# A helical minibinder against an archease domain

## Sequences and site

Target, an archease domain-containing protein from an Acidobacteriota bacterium: MFEIIDHIADVRLRVRASSLQELFADAMRGMFAVMHAQPGETRVEHSVVVHEAADTTSLLVDFLNEVLHRAHVAHEMFDAAHFTRLDATSCEATLSGFASATFDEDVKAVTYHEAEVHKTGDEWTTMLVFDI

Starting binder, 94 residues: HSEEEEARERFILFQGIRLQERALELLYKAKKLVVRLESPEAKALLARIEALIAEVNAQDPEDYPSAEDFRAEMLAYLREAEAIHREAERIKAQ

In silico complex, binder last:
């Protein structure tokens, strides 16, 4: 006897930025674009803190999973991030966005596998994988 | 109302499971770094790693009052695993 188990689809996002702050902000915006997020009318702010991640790639994935968690529990989306701290393994940010957001695509999580942050010269790049 | 709430709860539960898996991944990476080291410091960390692996593996979402409570605890385990992994790297680099 055998059973075919359905394959979980994923979505990949490439981000390029001139600073680590912009890499994180654009990754966040890209995640909401994958979700097809639509804003409500009311502006909101939300704070995210991640301390002592395993490395910078893990920091980005940790950050995005906290943002995704907030999006799910509060029905919010964010289009800007102001970092009061961002180093190789820690970040502190105030996110700005909208309440009453809706999402046409379900992103369940941001995965650690195949994620990789690189800096080459003055450019930051990453590949990210979202569980759908 | 209830279908949307159930879907949100499943998303939170899924995130908790992913955090649990990541915590275990980091603990096994930390174990690999120190398992062959003979210093008392390395041996002490190895014992802590093995105890925490067993503890994290024992976690069952059904034992929690909610998916949010489960996710929060798995996130706490992930933070602990990250700290242990950094400590293992420090010891290995000595």

The site combined a helical surface of the target, from S58 to V73, with strand residues K108, A109 and D131 and nearby loops. The binder met it with helices 1 and 3. Structures and binding effects alike came from a computational model, and none were measured. Each round made changes to the parent sequence, the best design up to that point.

## Arginines and leucines of helices 1 and 3

Round 1 changed R to K at position 86, in helix 3, and predicted binding was essentially unchanged. The arginine had hydrogen-bonded to the backbone of target A53, whereas lysine found no steady partner. The binder shifted, bringing its L13 against target I8 and its E25 against target Y112, which may have offset the loss. The parent sequence stayed.

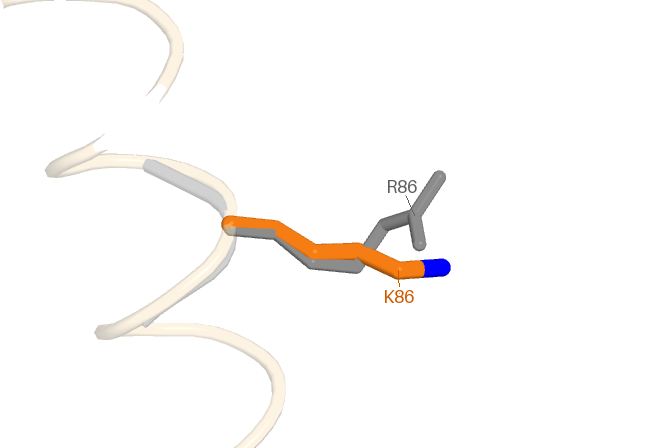
R to K at position 86, with the old binder laid onto the new pose, the old side chain gray and the new one orange; target residues, blue in the close-ups, are too distant to appear. Only one of the repeated predictions is pictured each time, with dashes for its possible hydrogen bonds; the text follows the consensus of the predictions, so the two can differ.

In round 2, R to F at position 22, in helix 1, also left predicted binding about level and was not kept. R22 had hydrogen-bonded to target S58 and lain against Y112. Phenylalanine held neither contact, but in a shifted pose binder E21 and E25 reached target T111 and Y112.

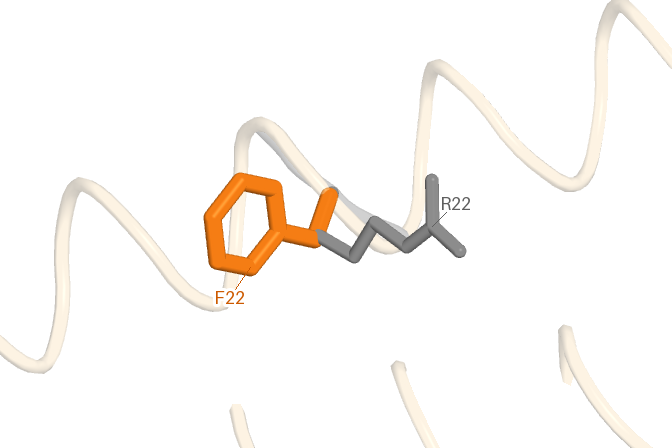
R to F at position 22, with the old binder laid onto the new pose and no target residue near enough to draw.

With L to I at position 78, round 3 gave a design less likely to bind, by the model. This helix 3 leucine had only grazed target D62 and Y112, so its contacts did not explain why the variant could not be placed confidently. Isoleucine branches close to the backbone and may have suited the helix less well.

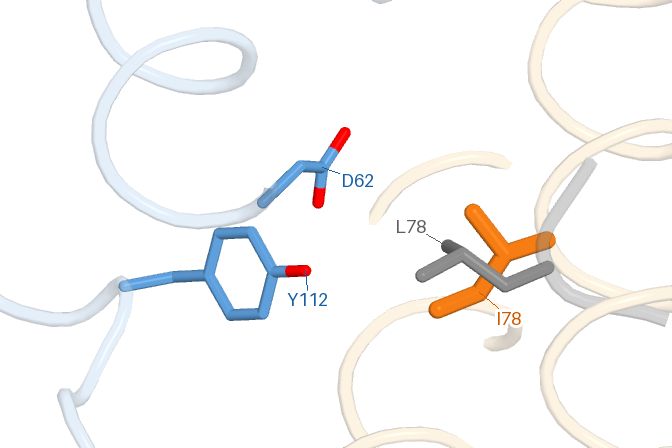
L to I at position 78, beside target D62 and Y112.

Round 4 tried L to Y at position 75, and predicted binding was reduced. The leucine, also in helix 3, had just brushed target E66. No reliable pose emerged with tyrosine, perhaps because its ring needed more room. Both leucines were retained.

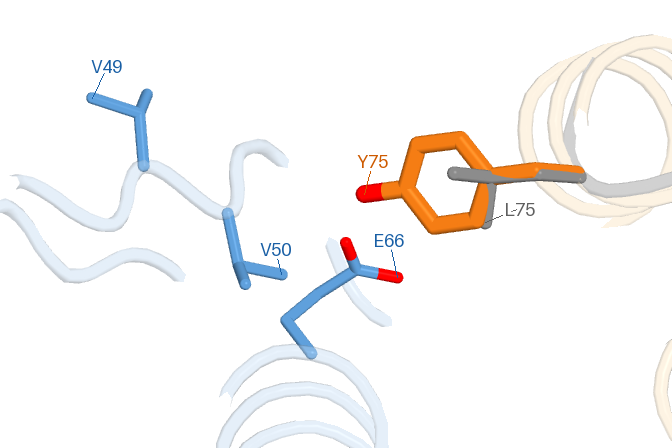
L to Y at position 75, laid onto the earlier pose near target V49, V50 and E66.

## Facing target H69, H72 and D131

Round 5 combined R to Q at position 18 with E to A at position 68, which reduced predicted binding. R18 in helix 1 had formed a salt bridge with target D131, and E68 in helix 3 a hydrogen bond with target H69. Both charges were removed and the pose became uncertain, but neither change could be blamed alone. The pair was dropped.

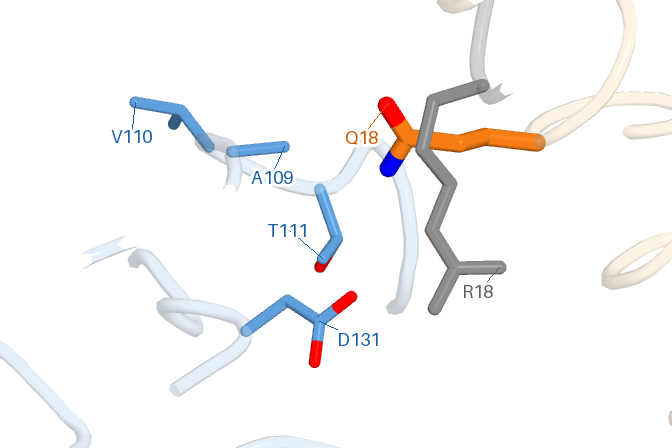
R to Q at position 18, near target A109, V110, T111 and D131.

F to R at position 11, in round 6, made the design less likely to bind, by the model. This helix 1 ring had rested against target H72, D106 and K108. Arginine gave no dependable pose, suggesting that a flexible, charged chain was a poor substitute for a nonpolar ring. F11 stayed.

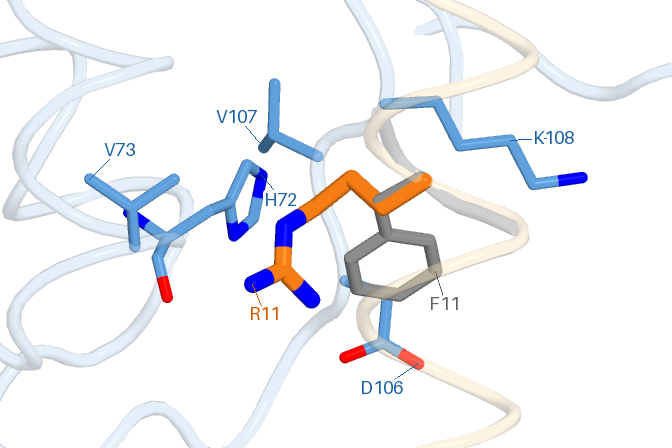
F to R at position 11, laid onto the earlier pose among target H72, V73, D106, V107 and K108.

Round 7 made E to N at position 68 alone, and predicted binding fell. Asparagine is shorter than glutamate and neutral, so it may have been unable to sustain the hydrogen bond to target H69. The model did not settle on a pose, and E68 was kept.

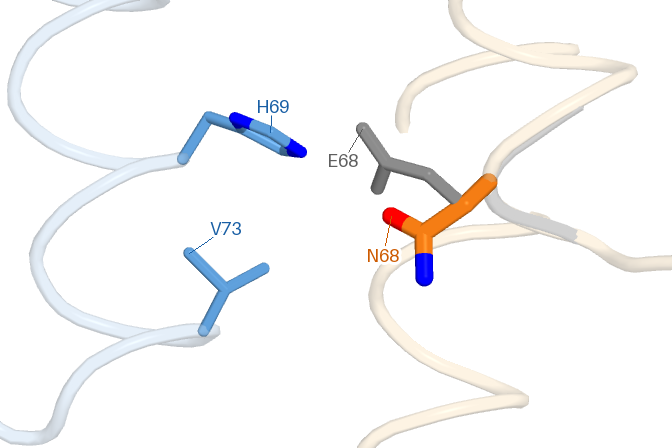
E to N at position 68, laid onto the earlier pose beside target H69 and V73.

For round 8, R to V at position 18 came with R to D at position 22, leaving predicted binding about unchanged. The arginines' links to target D131, S58 and Y112 were lost, and neither replacement made a lasting contact. The binder shifted and again put E25 against target Y112. Apparently this parent sequence could do without both arginines by sitting differently, but the pair was not adopted.

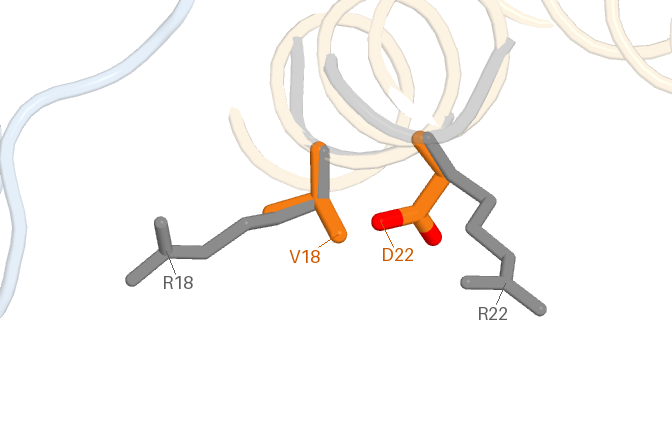
R to V at position 18 and R to D at position 22, with the old binder laid onto the new pose and no target residue within drawing range.

## Around target A54 and S58

Round 9 changed H to Y at position 85, and predicted binding was greatly improved. The histidine, late in helix 3, had scarcely reached target A54. Tyrosine packed against that loop residue, and neighbouring binder R86 gained a contact with target E52. The longer ring probably covered the alanine's small nonpolar surface better. This design became the parent sequence.

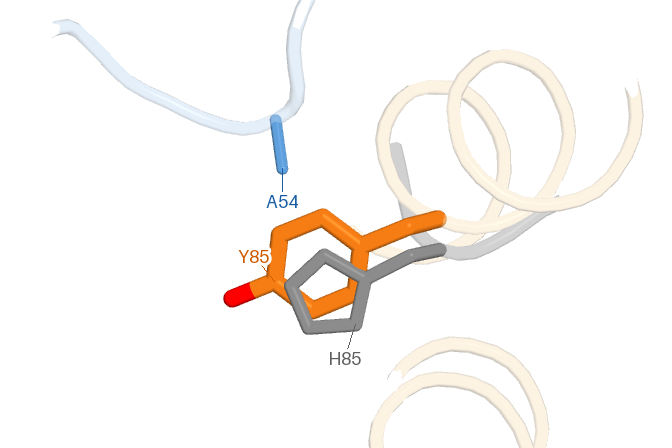
H to Y at position 85, beside target A54.

After R to K at position 22 in round 10, the design was much less likely to bind, by the model. Lysine preserved the charge but lost the contacts with target S58 and Y112, and the binder took a different pose. Substitutions here had been tolerated earlier, so arginine's reach and flat, hydrogen-bonding tip may have mattered more with Y85 present. R22 was retained.

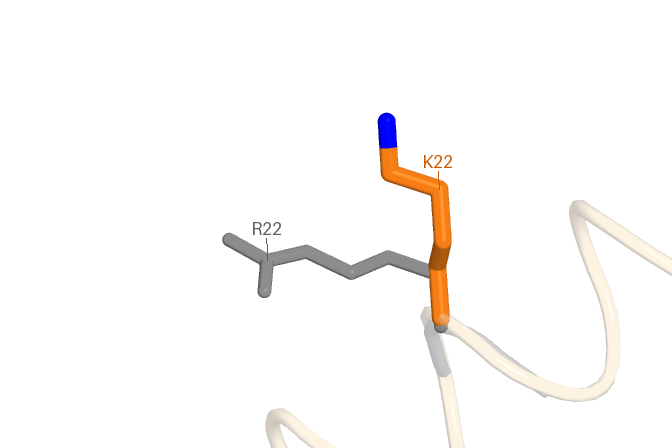
R to K at position 22, with the old binder laid onto the new pose and no target residue close enough to show.

Round 11 tested E to R at position 82, which sharply reduced predicted binding. This helix 3 glutamate had touched target A53 while lying near the like charge of D62. Reversing the charge might have relieved repulsion, yet no confident placement resulted. Arginine was possibly too bulky for the space, and it was discarded.

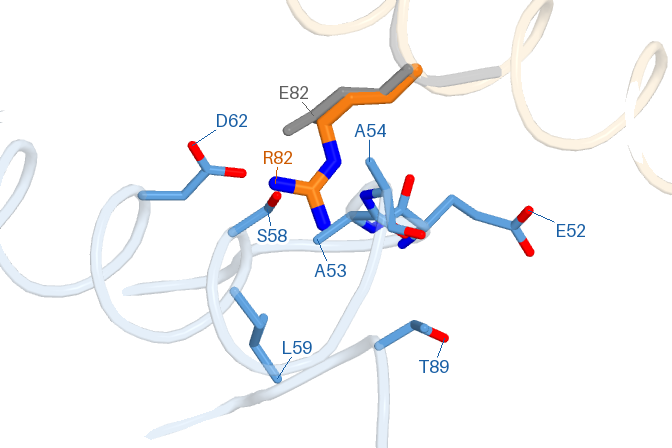
E to R at position 82, laid onto the earlier pose near target E52, A53, A54, S58 and D62.

Round 12 paired R to S at position 22 with E to Q at position 68; predicted binding was heavily reduced. The original residues had hydrogen-bonded to target S58 and H69, respectively. Serine is far shorter than arginine, and glutamine lacks glutamate's charge, so either could have contributed to the unresolved pose. Neither was carried forward.

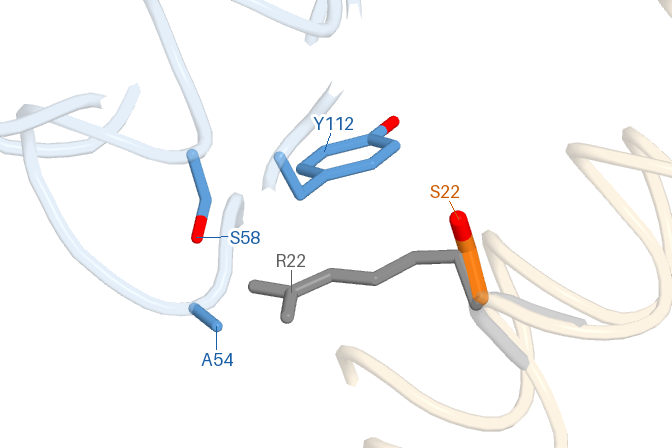
R to S at position 22, laid onto the earlier pose near target A54, S58 and Y112.

## Helix 1 against target H72 and K108

In round 13, F to Y at position 11 left the design far less likely to bind, by the model. Tyrosine added only a hydroxyl to the ring that had lain against target H72, D106 and K108, yet the pose became unreliable. That spot may have offered the hydroxyl neither space nor a partner. The change was rejected.

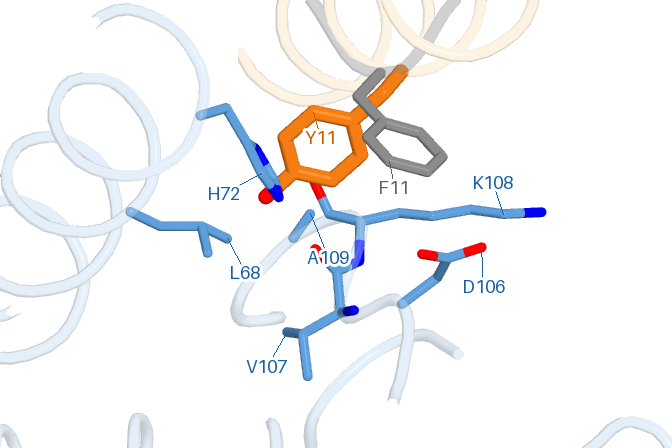
F to Y at position 11, laid onto the earlier pose among target L68, H72, D106, V107, K108 and A109.

Round 14 brought R to Q at position 8 together with F to H at position 14, and predicted binding improved. R8 had packed against target H72 and hydrogen-bonded to its backbone and to target H75. Glutamine kept the backbone bond and leaned on V73 instead. F14 had covered target K108, A109 and D131, whereas histidine made no stable contact.

Meanwhile, binder F11 traded target D106 for L68 and H69, and binder R18 gained target A109. The smaller side chains may have let helix 1 seat more closely, though their separate effects were unknown. Both entered the parent sequence.

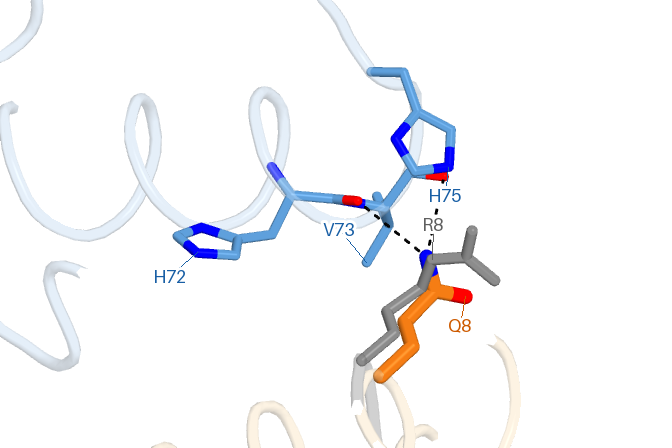
R to Q at position 8, near target H72, V73 and H75.

Round 15 repeated F to Y at position 11 in this new setting, and predicted binding was greatly reduced. Phenylalanine had nestled among target L68, H69, H72 and K108, but tyrosine held none of them steadily. As the pose shifted, binder Q8 lost target V73, Q15 lost its hydrogen bond to the target K108 backbone, and R18 lost target A109. The ring seemed to position much of helix 1, and F11 remained.

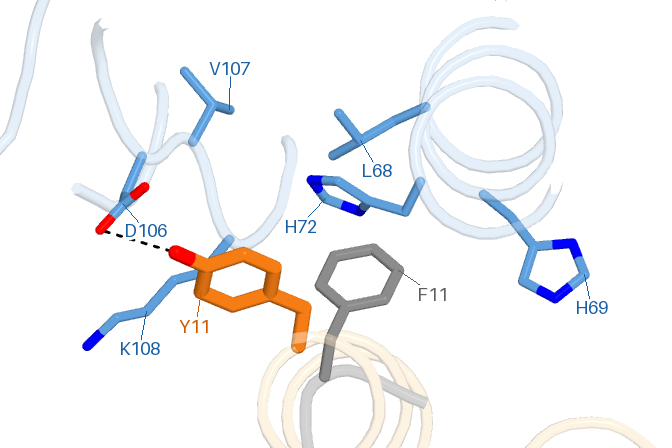
F to Y at position 11, among target L68, H69, H72, D106, V107 and K108.

## Beside target D62 and L68

With E to A at position 82, the round 16 design was far more likely to bind, by the model. Glutamate had contacted target A53 and A54, still close to the negative D62. Alanine removed that pairing and packed against target E52 and A53. Binder L75, R79 and A83 gained contacts with target E66, H51 and E52, respectively, although binder R86 stopped packing on E52. Given arginine's result here, small size probably mattered along with losing the charge. A82 joined the parent sequence.

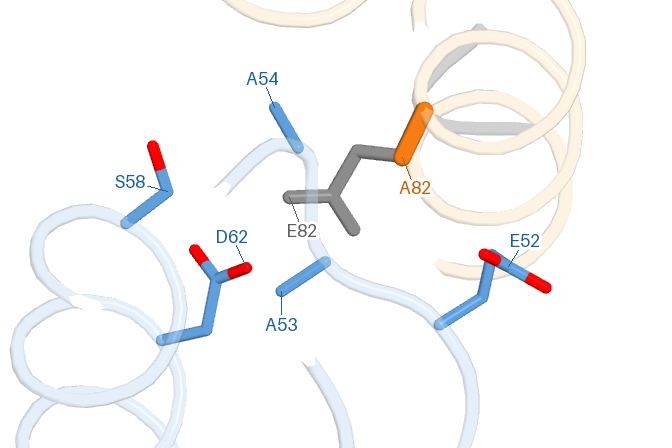
E to A at position 82, near target E52, A53, A54, S58 and D62.

Round 17 changed F to H at position 11, and predicted binding dropped steeply. Histidine offered a smaller, more polar ring to the pocket formed by target L68, H69, H72 and K108. The model could not place the variant with confidence, suggesting that aromatic character alone was insufficient. It was set aside.

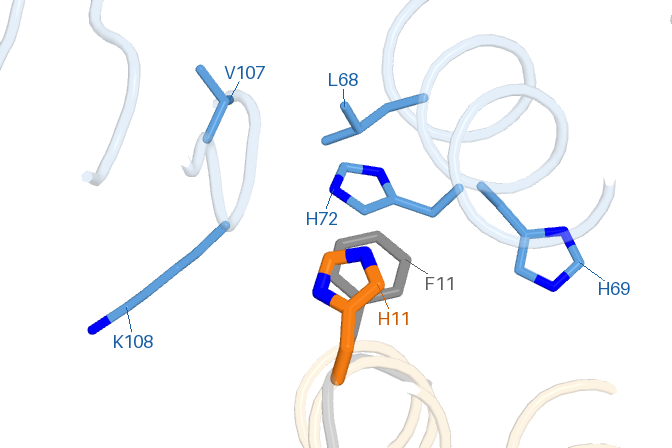
F to H at position 11, laid onto the earlier pose among target L68, H69, H72, V107 and K108.

F to E at position 11, in round 18, also greatly reduced predicted binding. Glutamate could in principle pair with target K108, but it gave up the ring's packing and yielded no trustworthy pose. Burying a charge beside target L68 was probably costly, and the parent sequence stood.

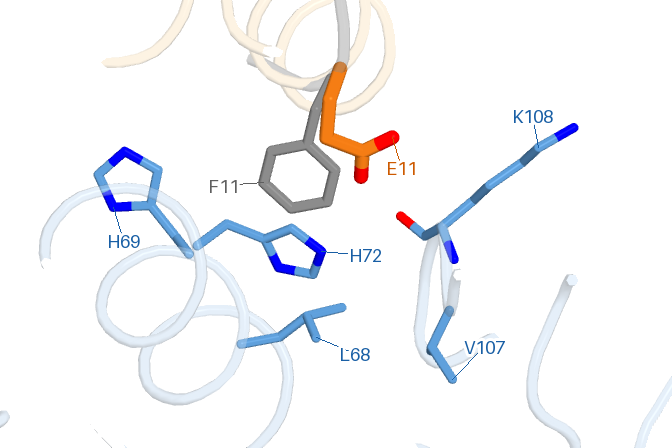
F to E at position 11, laid onto the earlier pose among target L68, H69, H72, V107 and K108.

## The whole interface

The best design came from round 16 and carried Q8, H14, A82 and Y85. It had a confidently modelled interface and was far more likely to bind than the starting design, by the model.

Final binder: HSEEEEAQERFILHQGIRLQERALELLYKAKKLVVRLESPEAKALLARIEALIAEVNAQDPEDYPSAEDFRAEMLAYLREAAAIYREAERIKAQ

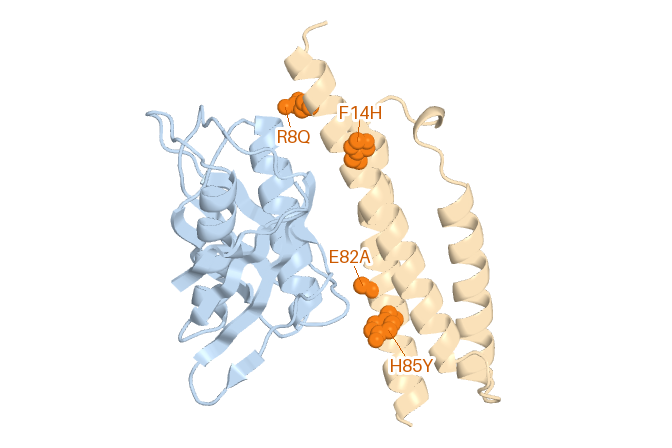
The final complex, with the target pale blue, the binder pale orange and side chains that differ from the start as orange spheres.

On helix 1, the predictions favored a nonpolar phenylalanine at position 11, among target L68, H69, H72 and K108. Every polar or charged replacement tried reduced predicted binding, even tyrosine. Q8, hydrogen-bonded to the target backbone at H72 and V73, was favored together with H14. R22 supplied a long hydrogen-bond donor for target S58 and packing for Y112, which lysine did not reproduce. R18 bridged to target D131, though it was never changed alone.

On helix 3, the predictions favored glutamate at position 68 for target H69, and leucines at 75 and 78 over the bulkier or β-branched alternatives tried. Binder R71, left untested, formed a salt bridge with target E66, and in the final model binder R86 formed one with target E52. Against the target's H51 to A54 loop, the predictions favored a tyrosine ring at position 85 and a small, neutral alanine at 82, avoiding both a negative charge and a bulky positive side chain near target D62.